# Fitting a nanobody to a DSBA-like protein

One phenylalanine, set in a helix of the target, is touched from two different loops of the nanobody we start with. The target is a DSBA-like thioredoxin domain-containing protein from Naviculales. All structures here are modeled, so read every effect on binding as a prediction, not a measurement.

Target sequence: MTKQSWKIFWDLQCPFAKKNWERFPEIKKRFADQFDFSVYLTSLAFHPQAFPGQCAAKLIENFKGTDARFKFIDACYANQERYTNKALGDARMSEIDSVFCDIAKEAGILDEKFNEDFFLANVHDWTEVVKPAYEEHKIAMGYGVFGTPKHVIEDKLVLGTESSWGPDEWASIIDRLKSQ

Starting nanobody: DVQLVESGGGLVNPGGSLRLSCAASGRTSDIRVMGWFRQAPGKEREFVVAIFRGGLTYDAVSLEGRFTISRDNAKNTVYLQINSLRPEDTAVYYCASLSGSGERGIDDPNEYDYWGQGTLVTVSS

Computed backbone of the complex, before any changes:
């Protein structure tokens, strides 16, 4: 049977996206036989550090693959306090990039070639990083995602969800969506 | 489908230079990364260098910058310039292409969708 699509949209600076991320392993385990999950990063305008983090995630994905991207997203949410507006409100872009680079290093993603210097030199490459990261943002806009977390199941934006929902709450919604 | 054809291999003296070519045809608009790998006798296929569509490059640390990749977008061709050749560079050099994102990194040969037949480079001892 063909699995249904379940797109999830997160902003790395969003505390509600972090709550949804905390529940996501349980949700994925419960529903992986029915759904193909895709995680998209987007950046809300009032979260100035989110897009640099989204670019870091894209750089990592491009060179280290999607498993490393998920490791990075996990590490970012576990360290969200390091890149808040309070923490970095007046920081230069290079300081913001360094925080995400440090998070990637601490998560074990960097190596001899994909090192700090490579990361910092390339995290804002337009063609391979910034533009593709922005394409994720455009996908969010196309579905009407103007806040996070948001869920799009079979190309329909699911309204009225709570960030703290686990598998039982989602099971009820999925049953209702199937009856429509 | 993508077809890849390598050329430019041959016998060279130590310290010499060689330029390999990889011409891509077919659904080339889908290619995100073009890479070079090599396989010495009795060894596993190893990563050499890769280039993204936009020109960003990534090379293996062990090659010490002696290998330079470039791309002619109009011809859908990538080139591998090999300088300061050593006997240990003797190998069959393979071109490969990757259209999507893989689960691992671009230095893993299992991530690549299409492969050429290879071109032999022999560095005399």
């Amino acid at each position: 049977m063909t699995k249904q699509s379940w797109k999830i949209f997160w902003d790395l600076q969003c505390p509600f996206a972090k709550k949804n991320w905390e529940r996501f392993p349980e949700i994925k385990k419960r529903f992986a036989d029915q759904f193909d999950f895709s995680v998209y990063l987007t950046s809300l305008a009032f979260h100035p550090q989110a897009f640099p983090g989204q670019c870091a995630a894209k750089l990592i994905e491009n060179f280290k693959g999607t498993d490393a991207r998920f490791k990075f997203i996990d590490a970012c949410y576990a360290n969200q306090e390091r890149y808040t507006n309070k923490a970095l409100g007046d920081a230069r872009m290079s300081e913001i990039d360094s925080v995400f680079c440090d998070i990637a290093k601490e998560a074990g993603i960097l190596d001899e070639k994909f090192n700090e210097d490579f990361f910092l030199a390339n995290v804002h490459d337009w063609t391979e990083v910034v533009k593709p990261a922005y394409e994720e943002h455009k996908i969010a806009m196309g579905y009407g995602v103007f806040g996070t977390p948001k869920h799009v199941i079979e190309d329909k934006l699911v309204l009225g969800t709570e960030s703290s929902w686990g598998p039982d709450e989602w099971a009820s919604i999925i049953d209702r969506l199937k009856s429509q | 489908d993508v077809q890849l054809v390598e050329s430019g291999g041959g016998l060279v003296n130590p310290g010499g230079s060689l330029r390999l070519s990889c011409a891509a045809s077919g659904r080339t608009s889908d290619i995100r990364v073009m890479g070079w790998f090599r396989q010495a006798p009795g060894k596993e296929r190893e990563f050499v260098v890769a280039i993204f569509r936009g020109g960003l490059t990534y090379d293996a640390v062990s090659l010490e910058g002696r290998f330079t990749i470039s791309r002619d977008n109009a011809k859908n061709t990538v080139y591998l310039q090999i300088n300061s050749l050593r006997p240990e560079d003797t190998a069959v050099y393979y071109c490969a292409s990757l259209s999507g994102s893989g689960e691992r990194g671009i230095d893993d040969p299992n991530e690549y969708d299409y492969w050429g037949q290879g071109t032999l480079v022999t560095v005399s001892s």

Numbering is sequential along each chain and follows no antibody scheme. That phenylalanine is the target's Phe63, met by the binder's Phe52, Leu56 and Tyr58 from the CDR2 loop and Ile106 from CDR3. The CDR3 backbone also hydrogen-bonds to the target's backbone between Phe63 and Asp67. Each round makes one replacement in the parent sequence, meaning the best design so far.

## CDR2 and CDR3 around the target's Phe63

Would the Y58F variant bind more weakly than the parent sequence, or more strongly? Probably neither; the predictions are roughly equal, and tyrosine stays. Either ring at this CDR2 position rests against the target's Phe63, Lys113, Phe114 and Phe118, so the hydroxyl appears to add little in this largely nonpolar patch.

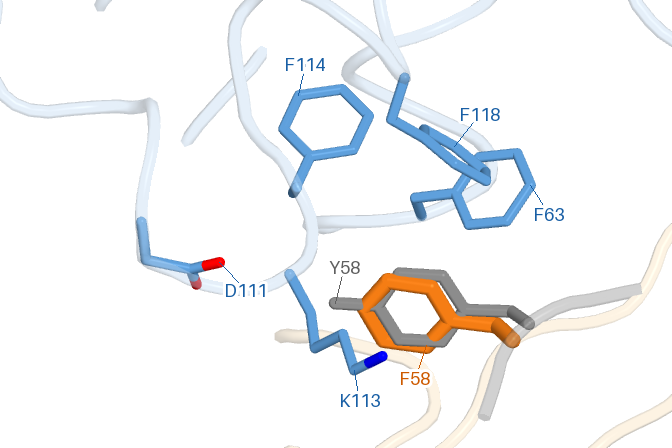
Y58F beside the target's Phe63, Lys113, Phe114 and Phe118, with the old side chain in gray, the new one in orange and target residues in blue. These views use one predicted model apiece and draw its polar contacts as dashes; the text follows the consensus of the predictions, so the two can differ.

Should I prioritize R104S when choosing which binders to make? There is no particular reason to; predicted binding is about the same. Arg104 in CDR3 only grazes the target's Lys64 and Gly65, as does serine, so there seems little to gain or lose. Arginine remains.

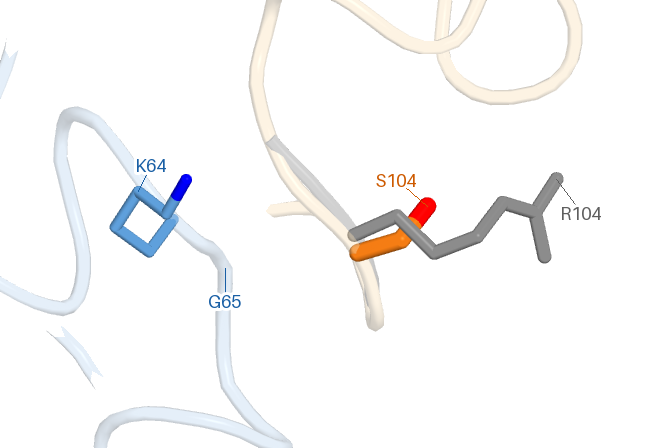
R104S near the target's Lys64 and Gly65.

Could you tell me whether F52N weakens or strengthens the binder's grip? It is predicted to weaken it greatly. Phe52 in CDR2 lies against the target's Asn62, Phe63 and Glu128, whereas the asparagine variant cannot be placed reliably. Lost nonpolar contact may contribute, but without a dependable structure the cause is uncertain. Phenylalanine stays.

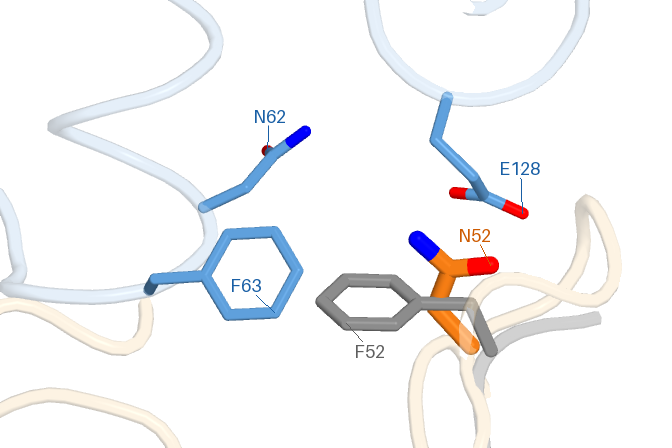
F52N laid onto the parent's pose, with the target's Asn62, Phe63 and Glu128.

So if I introduce Y58L, does binding go down? No, it is predicted to go up, and Leu58 joins the parent sequence. Leucine keeps tyrosine's contacts with the target's Phe63, Lys113 and Phe118 but lets go of Phe114.

Nearby, the binder's Phe47 and Asp107 now meet the target's Lys113, which loses its salt bridge to the binder's Asp59. Asp107 also approaches the target's like-charged Asp111. Since phenylalanine makes no difference here, the smaller, branched leucine may help by letting the surfaces settle differently.

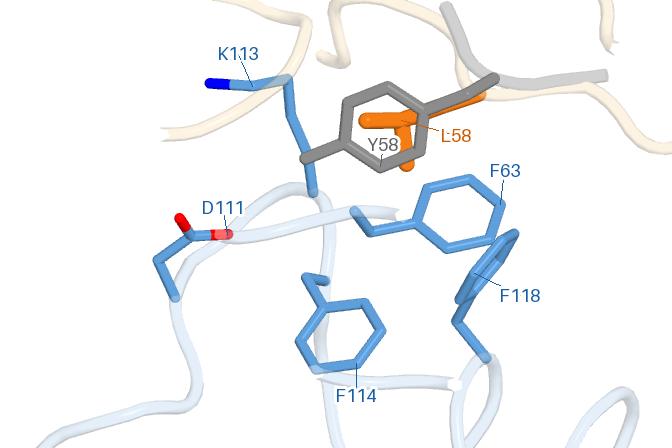
Y58L among the target's Phe63, Asp111, Lys113, Phe114 and Phe118.

## CDR3 opposite the target's Asp67

Would the E103R variant bind more weakly or more strongly? More strongly, the prediction says, and it is carried forward. Glu103 in CDR3 shares a backbone hydrogen bond with the target's Asp67 but brings two negative charges together. Arginine keeps that bond, lies against Asp67 and forms a salt bridge with it, plausibly turning repulsion into attraction.

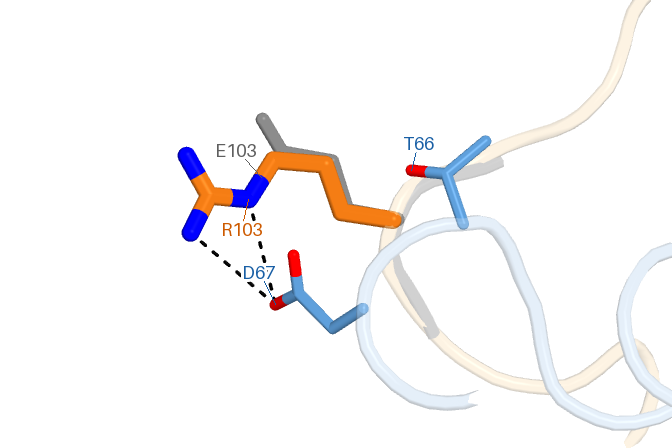
E103R with the target's Thr66 and Asp67.

Should I prioritize R103Y? No, set it aside; predicted binding falls steeply. Tyrosine leans on the target's Thr66 and gives up everything arginine has with Asp67, including the backbone bond. A neutral ring seems a poor substitute for a flexible, positive side chain facing a carboxylate.

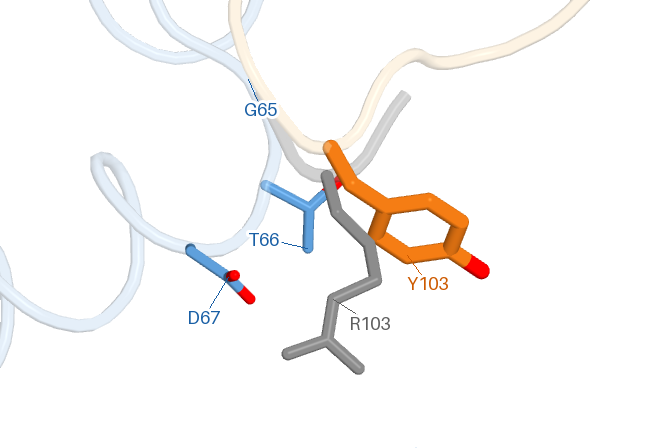
R103Y with the target's Gly65, Thr66 and Asp67.

## Beside the target's Glu128 and Glu61

Does G54K weaken or strengthen the grip? It weakens the modeled grip, so glycine stays. Gly54 in CDR2 hydrogen-bonds through its backbone to the target's Glu128. Lysine trades that bond for contact with the target's Thr127, while the binder's Arg32 gains a bond to the backbone of the target's Asn62. Glycine may permit a loop shape that side chains disfavor, and the added positive charge forms no salt bridge with Glu128.

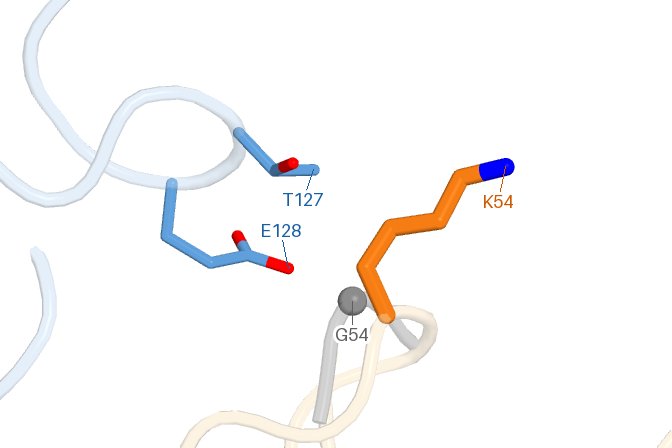
G54K beside the target's Thr127 and Glu128.

If I introduce S101V, does binding drop? No, it is expected to rise, and Val101 enters the parent sequence. Ser101 in CDR3 at this stage only brushes the target's Glu61 and Thr66. Valine sits against Glu61, perhaps using the carbon stem that even a charged residue offers. The binder's Arg32 also gains a hydrogen bond to the backbone of the target's Asn62, which may contribute.

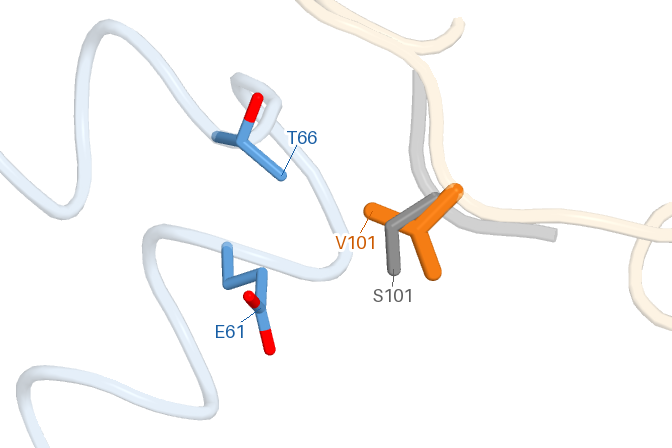
S101V with the target's Glu61 and Thr66.

Would F52S bind more weakly than the parent sequence, or more strongly? Probably neither; computed binding is about equal, and Phe52 is retained. Serine gives up the ring's contacts with the target's Asn62, Phe63 and Glu128 but hydrogen-bonds to Glu128. The binder's Arg32 and Leu58 also settle against the target's Asn62 and Phe114, respectively, which may compensate. The ring is thus dispensable here, and the contacts do not explain why asparagine, tried in an earlier parent, fares so differently.

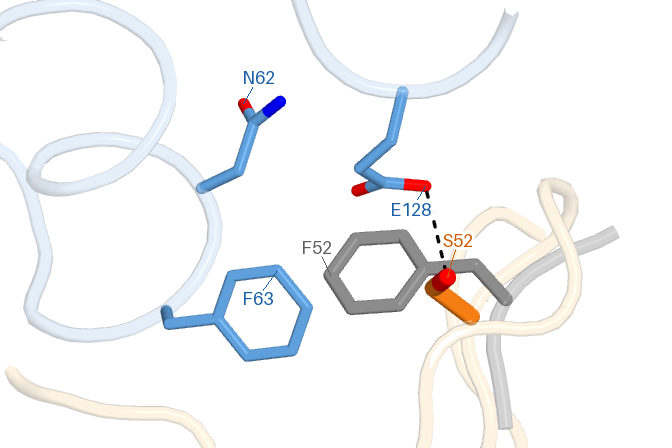
F52S with the target's Asn62, Phe63 and Glu128.

## Along the target's backbone from Asn62 to Asp67

Should I put I106F high on the list to make? No, leave it off; predicted binding falls sharply. Ile106 in CDR3 both presses on the target's Phe63 and pairs with its backbone. The phenylalanine variant has no trustworthy placement, possibly because a rigid ring cannot fit where the backbones run so close.

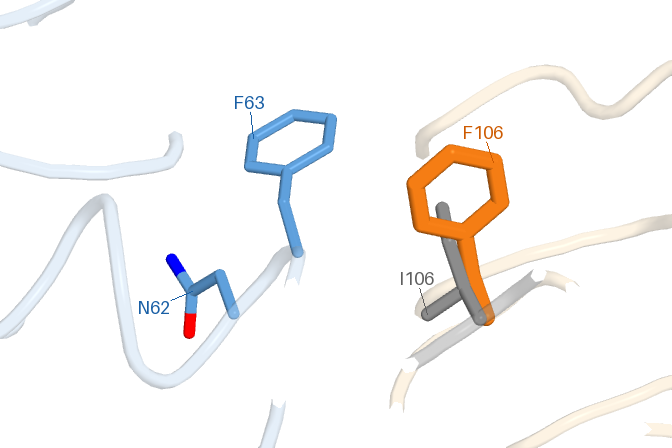
I106F next to the target's Asn62 and Phe63.

Can you advise whether R32G loosens or tightens the grip? It is predicted to loosen it, so arginine stays. Arg32 in CDR1 reaches the backbone of the target's Asn62 with a hydrogen bond, while glycine makes no lasting contact. A bond from the binder's Gly102 backbone to the target's Thr66 also disappears, suggesting that the effect spreads to CDR3.

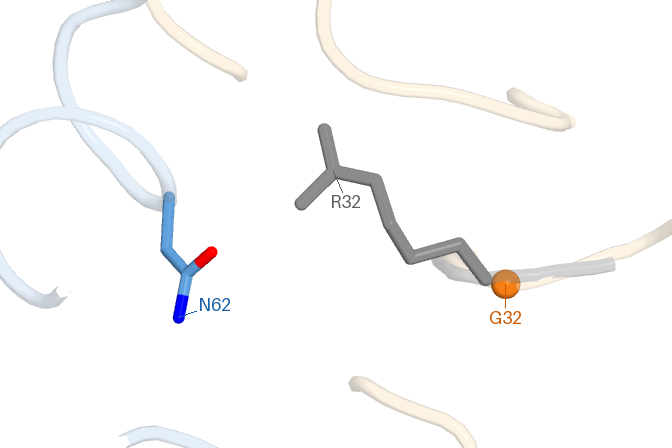
R32G with the target's Asn62.

So with G105L, does binding go down? Yes, the predicted drop is large, and glycine is kept. Gly105 in CDR3 bonds backbone to backbone with the target's Lys64, and with leucine no convincing complex emerges. This close approach probably depends on glycine's small size or its unusual backbone freedom.

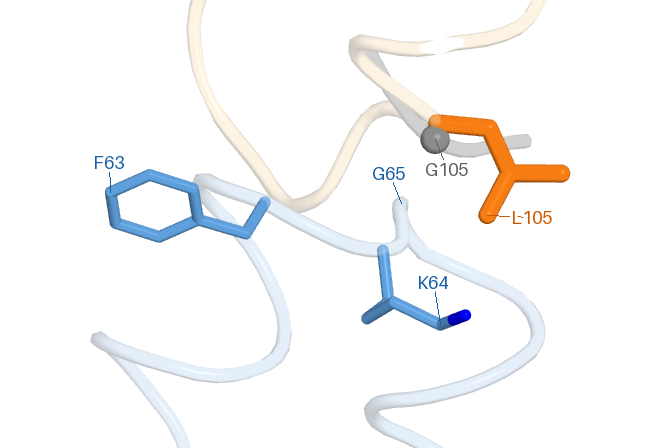
G105L laid onto the parent's pose, with the target's Phe63, Lys64 and Gly65.

Would the R103M variant bind more weakly or more strongly? Much more weakly, by prediction, so Arg103 stays. Methionine preserves the backbone bond to the target's Asp67 and touches Thr66, but loses the packing and salt bridge with Asp67. Because methionine is also long and flexible, this points to positive charge as arginine's advantage, in line with the glutamate and tyrosine results.

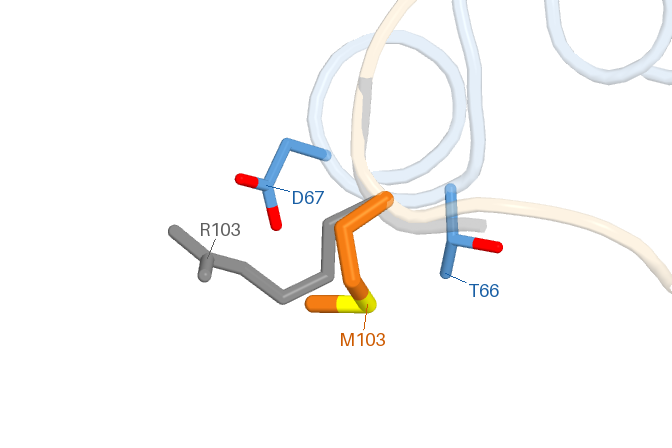
R103M with the target's Thr66 and Asp67.

Does R104L deserve priority? Not particularly; expected binding is essentially unchanged, and the parent sequence stands. Like arginine and serine at this CDR3 position, leucine merely skims the target's Lys64 and Gly65. Charged, polar and nonpolar side chains all seem acceptable, despite the demanding neighbors on either side.

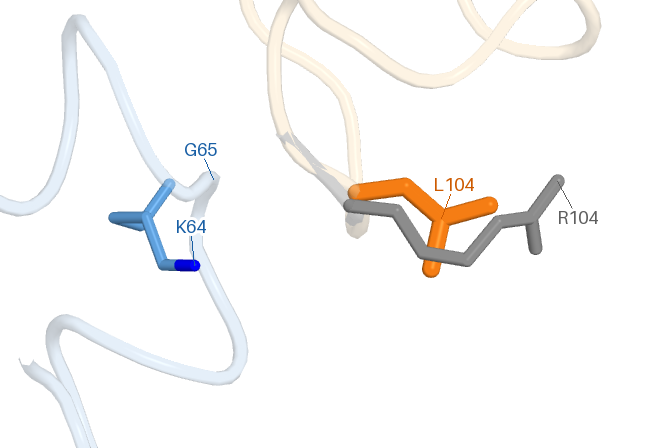
R104L near the target's Lys64 and Gly65.

## The CDR2 face

Does T57V weaken or strengthen the binder's hold? Neither; the modeled hold is much the same, and threonine remains. Thr57 in CDR2 has only glancing contact with the target's Phe63 and Phe118, and valine with Phe118 alone. Exchanging a hydroxyl for a methyl preserves the shape and apparently matters little at this margin.

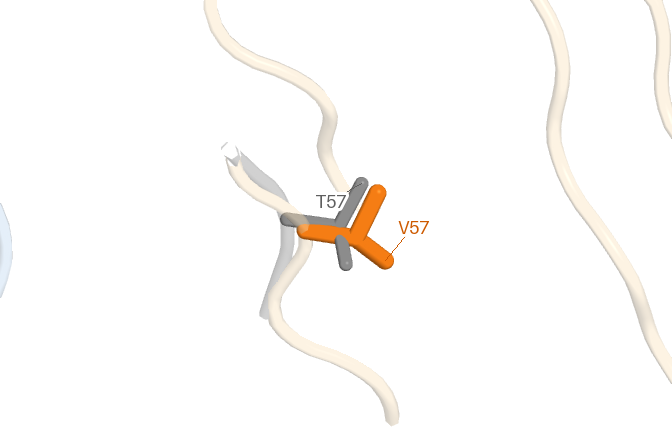
T57V, with no target residue close enough to be drawn.

If I introduce G54N, does binding fall? Yes, it is predicted to fall a long way, and Gly54 is retained. Glycine's backbone bonds to the target's Glu128, but the asparagine variant finds no reliable position on the target. Together with the lysine result, this suggests that the loop has little tolerance for a side chain here.

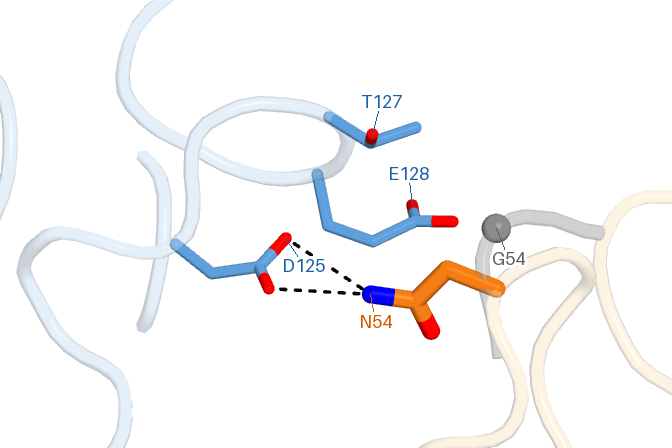
G54N with the target's Asp125, Thr127 and Glu128.

Would F52L bind more weakly than the parent sequence, or more strongly? More strongly is the prediction, and the replacement is kept. Leucine maintains the ring's contacts with the target's Phe63 and Glu128 and leaves Asn62. A hydrogen bond between the binder's Gly102 and the target's Thr66 is lost, although their backbones remain paired. Leucine may fit more comfortably, but the contacts alone do not explain the gain.

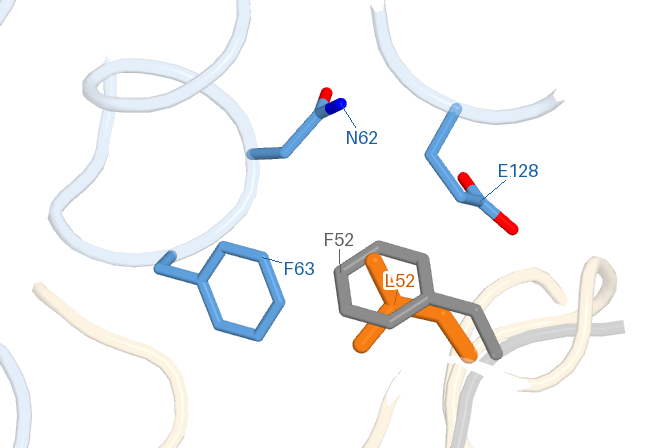
F52L with the target's Asn62, Phe63 and Glu128.

## The interface as a whole

The best design combines Y58L, E103R, S101V and F52L. It is predicted to bind far better than the starting nanobody, and its interface is modeled with confidence.

Final nanobody: DVQLVESGGGLVNPGGSLRLSCAASGRTSDIRVMGWFRQAPGKEREFVVAILRGGLTLDAVSLEGRFTISRDNAKNTVYLQINSLRPEDTAVYYCASLSGVGRRGIDDPNEYDYWGQGTLVTVSS

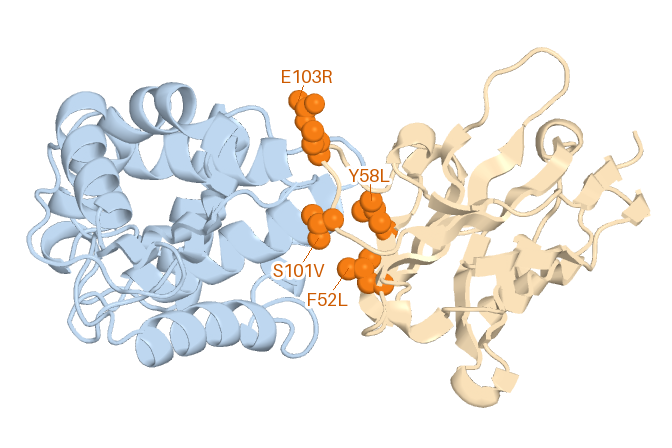
The whole final complex, with the target in pale blue, the binder in pale orange and the side chains that differ from the start as orange spheres.

The predictions favor a binder that surrounds the target's Phe63 with medium-sized aliphatic side chains: Leu52, Leu56, Leu58 and Ile106. Leucine does better than the rings tried at 52 and 58, while position 56 is untested. They also favor arginine at 103 opposite the target's Asp67, valine at 101 against its Glu61, and arginine at 32 reaching the backbone of its Asn62.

Backbone hydrogen bonds appear to carry much of the rest, with glycine preferred at binder positions 54 and 105, facing the target's Glu128 and Lys64. Binder positions 57 and 104 tolerate the replacements tried. The predictions argue against adding side chains to those two glycines, removing the charge at 103, stripping the side chain from 32, or placing asparagine at 52 or phenylalanine at 106.